# Mutating a minibinder against a Levilactobacillus bambusae helicase

The binder covers a surface made of an exposed β-strand, the loop that follows it and the C-terminal helix of the target. That target is a helicase from Levilactobacillus bambusae, possibly just one domain of it, and the binder has 82 residues.

Target sequence: MGLFNSIIGNASSANPEKAQQDLAPLLIPGEEVEFAMKTIRDWFVLTNKRVLLTNRQGTGKKVEYRSIPYYAVTKFSLETAGHFEFEGVLRIWTSGQTEPEMIQLDNGGPLAELERRLAGKIL

Starting binder: MTVEREERFTVPKKPGEEYSSRFIFDRNAPGGPTVEFTLYDENGNVVFERKYPADGLRDFQVVVEEREDTIDVRIRRTERRR

Here is the predicted structure of the unmutated complex.
Amino acid sequence: MGLFNSIIGNASSANPEKAQQDLAPLLIPGEEVEFAMKTIRDWFVLTNKRVLLTNRQGTGKKVEYRSIPYYAVTKFSLETAGHFEFEGVLRIWTSGQTEPEMIQLDNGGPLAELERRLAGKIL
Amino acid sequence: MTVEREERFTVPKKPGEEYSSRFIFDRNAPGGPTVEFTLYDENGNVVFERKYPADGLRDFQVVVEEREDTIDVRIRRTERRR
Repeated sequence: MGLFNSIIGNASSANPEKAQQDLAPLLIPGEEVEFAMKTIRDWFVLTNKRVLLTNRQGTGKKVEYRSIPYYAVTKFSLETAGHFEFEGVLRIWTSGQTEPEMIQLDNGGPLAELERRLAGKIL
Repeated sequence: MTVEREERFTVPKKPGEEYSSRFIFDRNAPGGPTVEFTLYDENGNVVFERKYPADGLRDFQVVVEEREDTIDVRIRRTERRR
């Protein structure tokens, strides 16, 4: 119920430049994508300003966007198992919300890079 | 001004056994913000754990390398000096 609030799983590593191009209408001046993961339809990205998530619904006519500025993050966790670099669950808590955003990571490349980049923006 | 620190650990493991890890940043932890890294064996027992104050911490990276009979953990931190 509350475990999967905004992103369905199976995100994997993706090209930040492609994300920059696809997300350009949502980016503000000076905003650059620094890290990207993608499902079949949706982006999970770290920019120089925020975490940005997309949620394309139905036939693709409706796209919801979730913007999480780094200053709003109160807690995050990254859990991995087995082959430590490829599968895991990222949870992000923000001020004013009781349920975390939850991203299932599947074949997403080096999860240590995700942890380091996110920590570097929040600390 | 920043100071970089690196620690390296070798954690014994049983070959073939599935281990898991968890990294947590918690801004509101008791006693102030913290970062924590934990390894668990396949039964959920803690086999390695390190927790650090995050106040003044600029960067925190954990690199884990799984071998046949060890898990090598490298923890690198960059802290604001003084």

The binder's second strand, S20 to D26, pairs with the target strand running from T74 to A81. Its fifth strand lies near the target helix that carries E115 and R116, and reaches the target's loop residue F84. All structures and outcomes here come from computation, and no affinity has been measured. Each candidate is made from the best design so far and compared with it.

Candidate 1. The mutation D26N removes the charge from a binder aspartate that rests against the target's K75. The candidate is predicted to bind more weakly and is dropped. N26 still touches K75, and binder I71 gains contact with target F84. The likely cost is the lost attraction between the acid and the lysine.

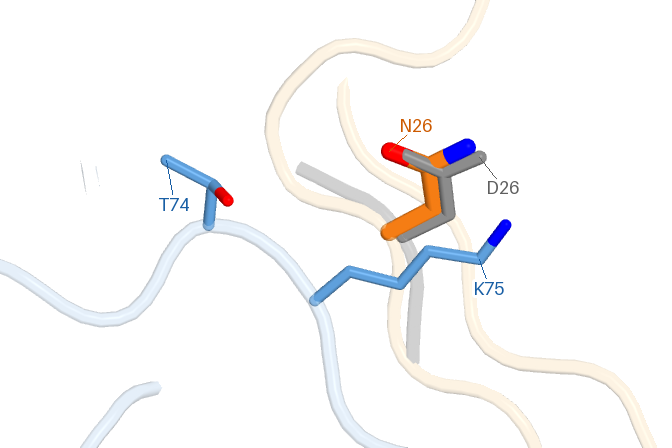
D26N beside target T74 and K75, with the old side chain in gray, the new one in orange and target residues in blue. In every panel, a dashed line is a polar contact in that particular model; the description keeps to bonds found in a majority of the models.

Candidate 2. V35F, D59S and V62S alter binder residues that only graze the target: V35 at L123, D59 at R116 and L123, and V62 at A112 and E115. Together they are predicted to boost binding, and all three are carried forward. F35 reaches the target's A119 and L123, while S62 hydrogen-bonds to E115 through both backbone and side chain. S59 remains marginal, but binder Q61 gains a hydrogen bond to the backbone of target A112. A better fit along the helix is plausible, though no single mutation can take the credit.

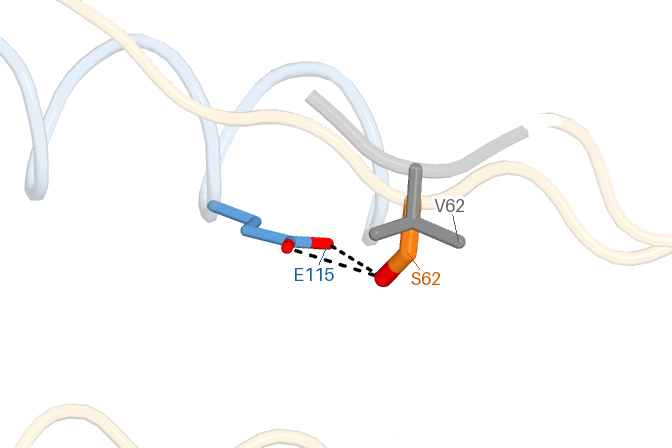
V62S with target E115.

Candidate 3. E18G strips the side chain from a binder loop residue lying against the target's G82. This is predicted to diminish binding, so E18 stays. G18 merely brushes target H83. The lost contact may be responsible, as may the extra flexibility that glycine brings just ahead of the pairing strand.

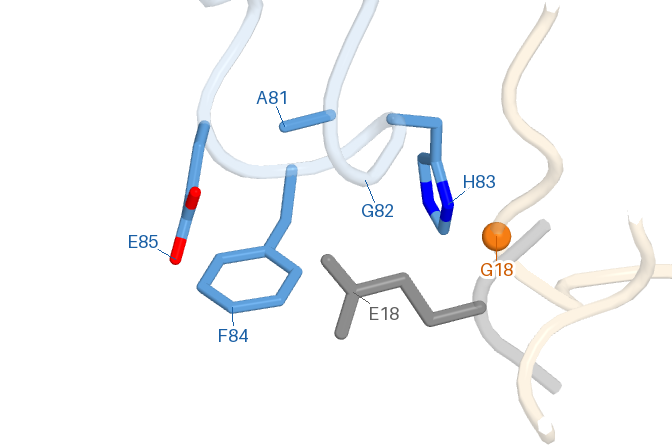
E18G beside target A81, G82, H83, F84 and E85.

Candidate 4. E18H, F35M and Q61P arrive together. Binder E18 touches the target's G82, F35 touches A119 and L123, and Q61 lies against A112 and R116, hydrogen-bonding to the A112 backbone. The combination is predicted to bind more weakly and is set aside. H18 holds on to G82, but M35 loses A119, and P61 has only a faint contact with E115. Proline lacks a backbone NH and suits strands poorly, which makes it a suspect, although its effect is not isolated.

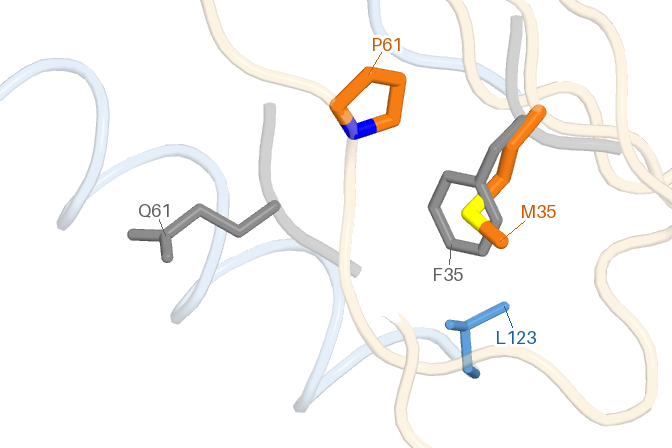
Q61P and F35M with target L123, the old binder laid onto the new pose.

Candidate 5. Q61Y puts an aromatic ring in place of the binder glutamine that meets the target's A112 and R116. Tighter binding is predicted, and this becomes the best design so far. Y61 gives up the hydrogen bond to A112 and lies against E115 and R116. Its broad ring probably covers the long side chains of these helix residues well enough to outweigh that loss.

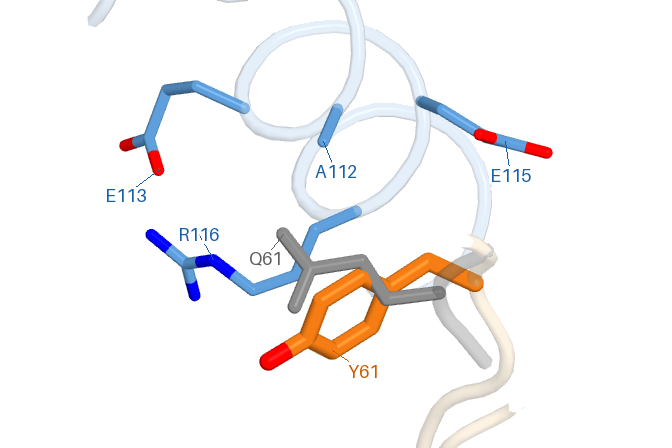
Q61Y among target A112, E113, E115 and R116.

Candidate 6. S21A removes a hydroxyl from the binder's pairing strand. S21 bonds to the target's T80 through both backbone and side chain, and also touches F84. The candidate is predicted to bind far more weakly and is discarded. A21 keeps the backbone bonding and the F84 contact, so the missing side-chain hydrogen bond is the likely cause. A small polar group can matter greatly when it sits beside its partner.

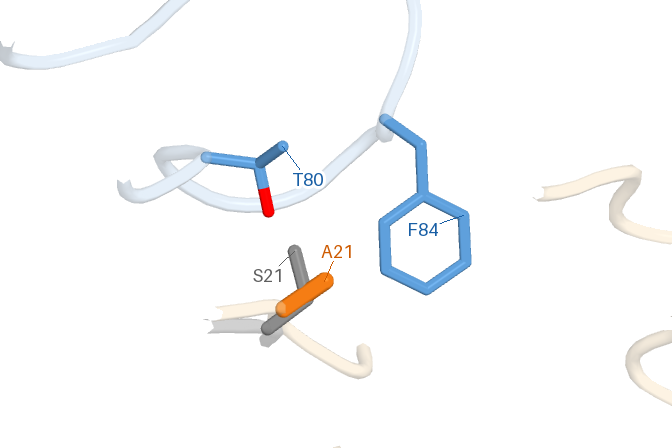
S21A with target T80 and F84.

Candidate 7. F23L shrinks a binder side chain that contacts the target's F76 and E115, at a position whose backbone pairs with L78. The mutation is predicted to boost binding and is kept. L23 preserves those contacts. Nearby, binder F60 now meets target F76 and A119, and binder S59 hydrogen-bonds to the backbone of target R116. The smaller hydrophobic residue may leave room for the fifth strand to settle against the helix.

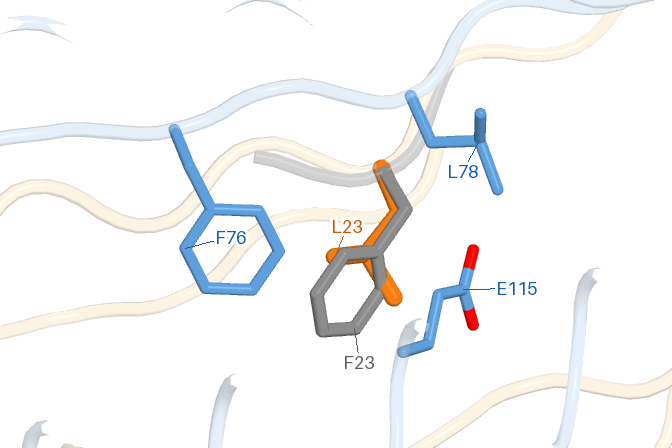
F23L with target F76, L78 and E115.

Candidate 8. R58S shortens a binder arginine that skims the target's A119, G120 and L123. Predicted binding is essentially unchanged, and R58 is retained. S58 still skims G120 and L123. Elsewhere, binder F35, whose contacts vary between models, touches target F76, A119 and L123, while binder E18, L23 and S59 lose contacts. The arginine seems too peripheral to contribute much.

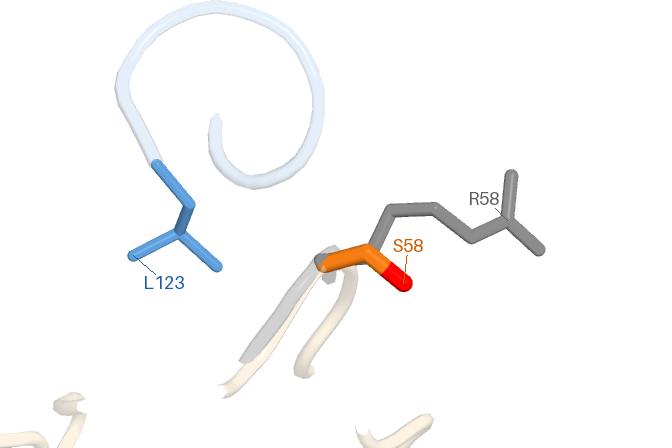
R58S near target L123.

Candidate 9. S59N lengthens the binder residue that hydrogen-bonds to the backbone of the target's R116. The candidate is predicted to bind about as tightly as before, so S59 stays. N59 keeps that bond, adds one to the G120 backbone and lies against R116 and A119. Binder F35 gains contacts too, but binder L23 and F60 lose target F76, and binder I24 loses target S77. The gains and losses may simply cancel.

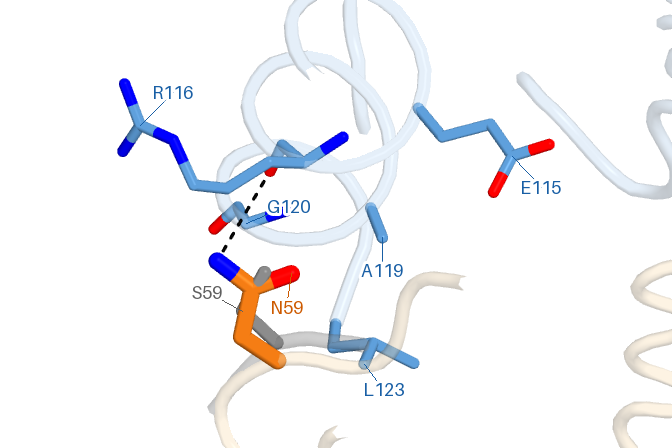
S59N beside target E115, R116, A119, G120 and L123.

Candidate 10. V64L enlarges a binder side chain resting on the target's F84. It makes no appreciable difference to predicted binding and is not adopted. L64 touches the same ring, suggesting that either aliphatic residue supplies enough hydrophobic surface here.

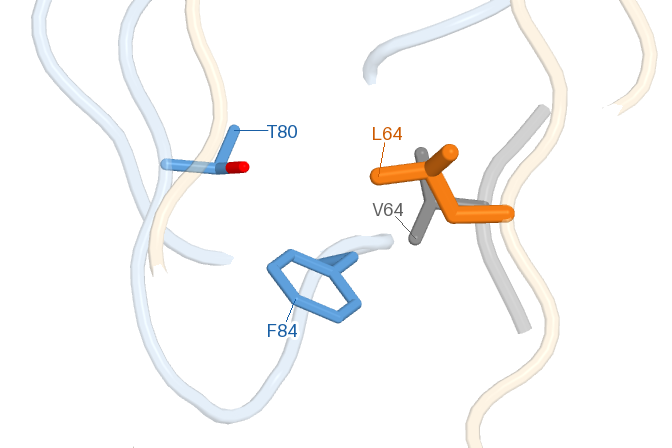
V64L with target T80 and F84.

Candidate 11. S20L, S59E and V64F replace binder residues that contact the target's A81, the R116 backbone and F84, respectively. The trio is predicted to diminish binding sharply, and none is kept. L20 shifts to target E79 and T80, E59 loses the backbone hydrogen bond, and F64 leaves F84 to graze T80 and G82. Glutamate cannot donate a bond to a backbone carbonyl as serine and asparagine can, and phenylalanine may be too bulky at 64. The blame cannot be divided among the three.

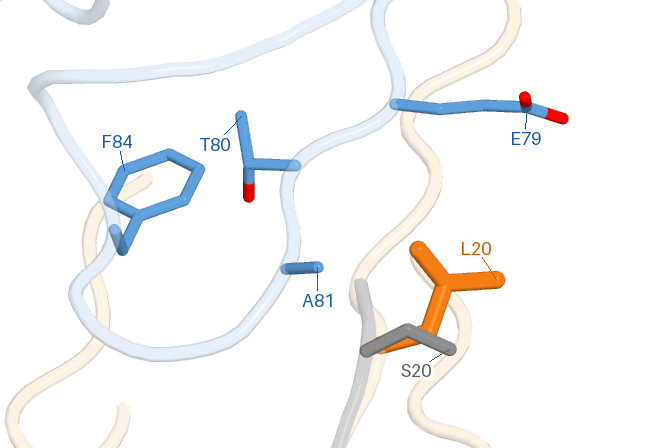
S20L beside target E79, T80, A81 and F84.

Candidate 12. The mutations are Y19L, R27Y and F60V. Binder Y19 pairs through its backbone with the target's G82. R27 pairs with T74 and hydrogen-bonds to the backbones of V73 and I122, while F60 lies against F76, A119 and L123. Much weaker binding is predicted, and the candidate is dropped. No reliable bound arrangement emerges, so new contacts cannot be described. Losing the arginine's hydrogen bonds along with much of the hydrophobic bulk at 60 is one possible explanation.

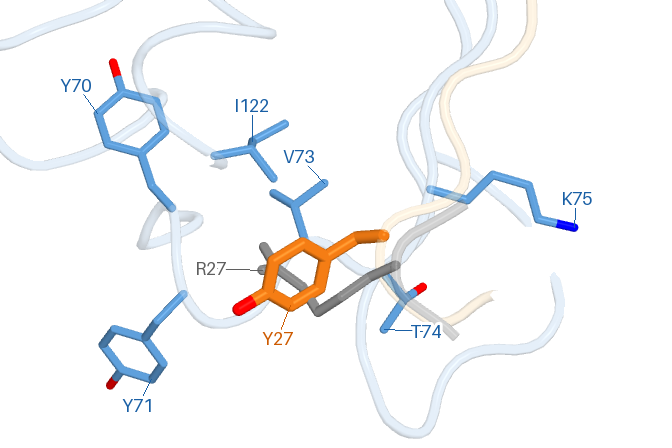
R27Y with target Y70, Y71, V73, T74, K75 and I122.

Candidate 13. R27L, R58M and R80A remove three binder arginines. R27 bonds to the backbones of the target's V73, T74 and I122, R58 skims the helix end, and R80 bonds to the backbone of the terminal L123. This candidate is predicted to bind far more weakly and goes no further. L27 keeps the T74 pairing and touches I122, but cannot make the side-chain bonds. M58 stays peripheral, and A80 has no consistent contact. Since serine is tolerated at 58, the other two mutations are likelier causes, though neither is tested alone.

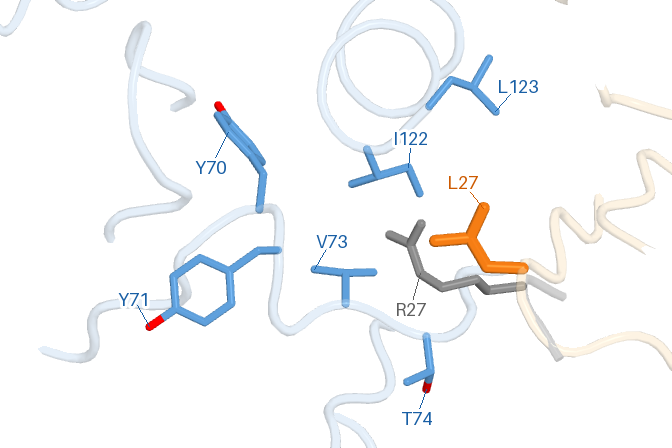
R27L with target Y70, Y71, V73, T74, I122 and L123.

Candidate 14. N28H changes a binder loop residue that makes only glancing contact with the target's T74. Predicted binding holds steady, and N28 remains. H28 rests more fully against T74, but extra contact at this edge of the interface appears to add little.

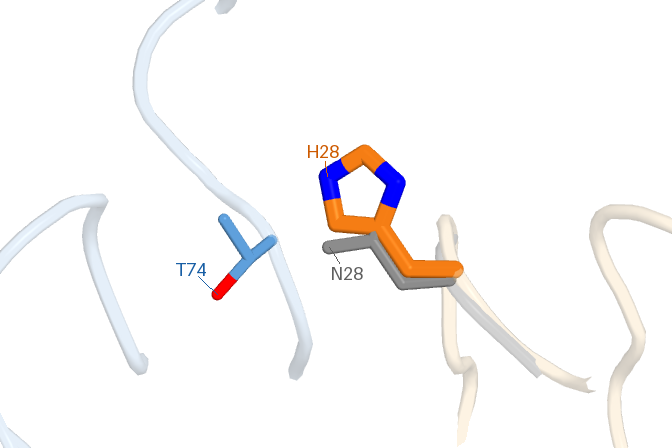
N28H beside target T74.

Candidate 15. I24E puts an acid where the binder's isoleucine lies across the target's K75 and S77. The candidate is predicted to bind about equally well and is not carried forward. E24 keeps both contacts and forms a salt bridge with K75. However, binder R22 comes close to the like-charged target R91, binder L23 loses target F76, and binder R80 loses its bond to target L123. These changes may offset the salt bridge.

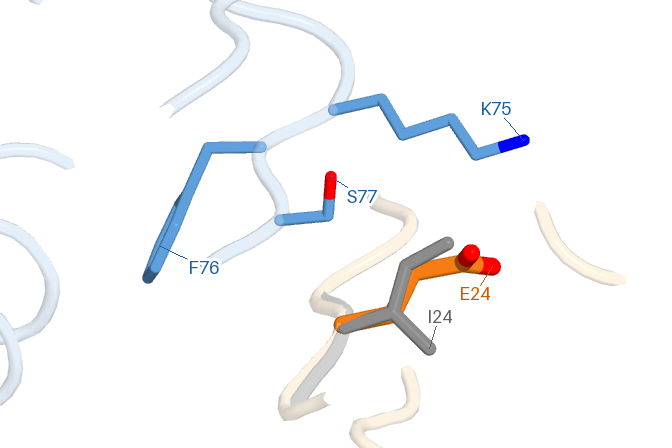
I24E with target K75, F76 and S77.

Candidate 16. R22K, F25S and L57V are combined. Binder R22 touches the target's E79, and L57 grazes L123. F25 pairs with the backbone of F76 and nestles against F76, I122 and L123. The set is predicted to diminish binding greatly and is rejected. The model gives no dependable pose for the complex. F25S is the most drastic change chemically, putting a small polar group in a hydrophobic patch, but this candidate cannot separate it from the others.

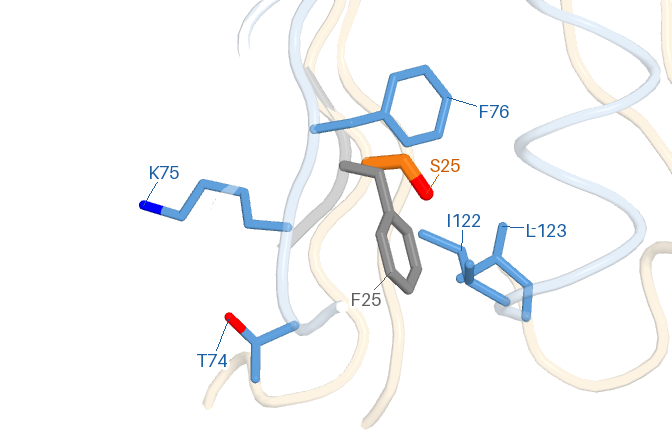
F25S with target T74, K75, F76, I122 and L123.

Candidate 17. F25V alone puts a smaller hydrophobic residue where the binder's ring meets the target's F76, I122 and L123. Binding is predicted to be far weaker, so F25 stays. V25 keeps the backbone pairing and touches F76 and L123, but no longer reaches I122, and neighbouring binder residues 23, 24 and 27 lose contacts. The patch apparently needs a large side chain to fill it, which would also fit the result with F25S.

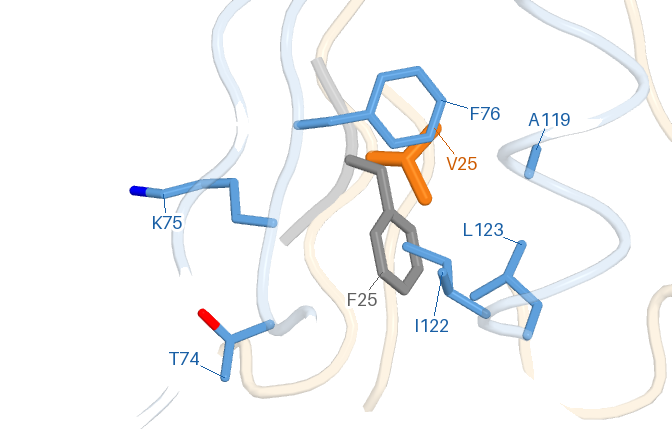
F25V with target T74, K75, F76, A119, I122 and L123.

The best design overall is candidate 7, carrying F23L, V35F, D59S, Q61Y and V62S. It is predicted to bind far more tightly than the starting binder, and its interface is modelled with confidence.

Final binder: MTVEREERFTVPKKPGEEYSSRLIFDRNAPGGPTFEFTLYDENGNVVFERKYPADGLRSFYSVVEEREDTIDVRIRRTERRR

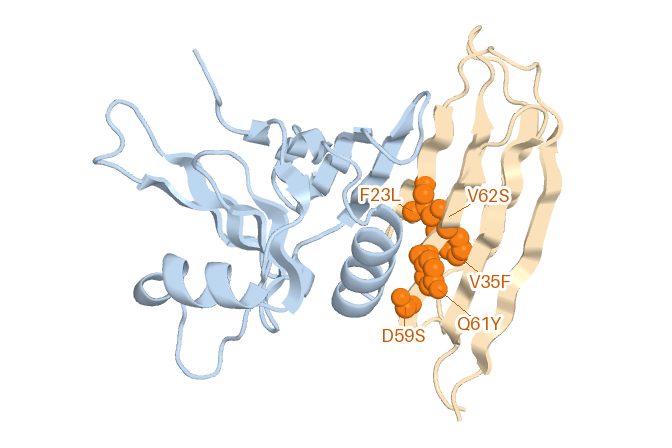
The final complex, with the target in pale blue, the binder in pale orange and the side chains that differ from the start as orange spheres.

For this target, the predictions favor a binder strand that pairs with the target backbone from T74 to G82. Along it, the clearest needs are a serine hydroxyl at binder position 21 for target T80 and a large hydrophobic ring at 25 for target F76, I122 and L123. Leucine is preferred to phenylalanine at 23, and aspartate to asparagine at 26, beside target K75. Arginines at 27 and 80 bond to the target backbone and look worth keeping, though the evidence comes from combined mutations.

Against the target helix, the predictions favor tyrosine at binder position 61 and accept serine or asparagine at 59. F60 and S62 also contact the helix, but their separate contributions are unknown, as is that of F35. Valine or leucine at 64 suits target F84, and positions 24, 28 and 58 tolerate the substitutions tried. The changes to avoid are shrinking F25, removing the hydroxyl at 21, neutralizing D26 and placing glycine at 18. Proline at 61, glutamate at 59 and phenylalanine at 64 deserve caution, since each appears only in a combination predicted to bind more weakly.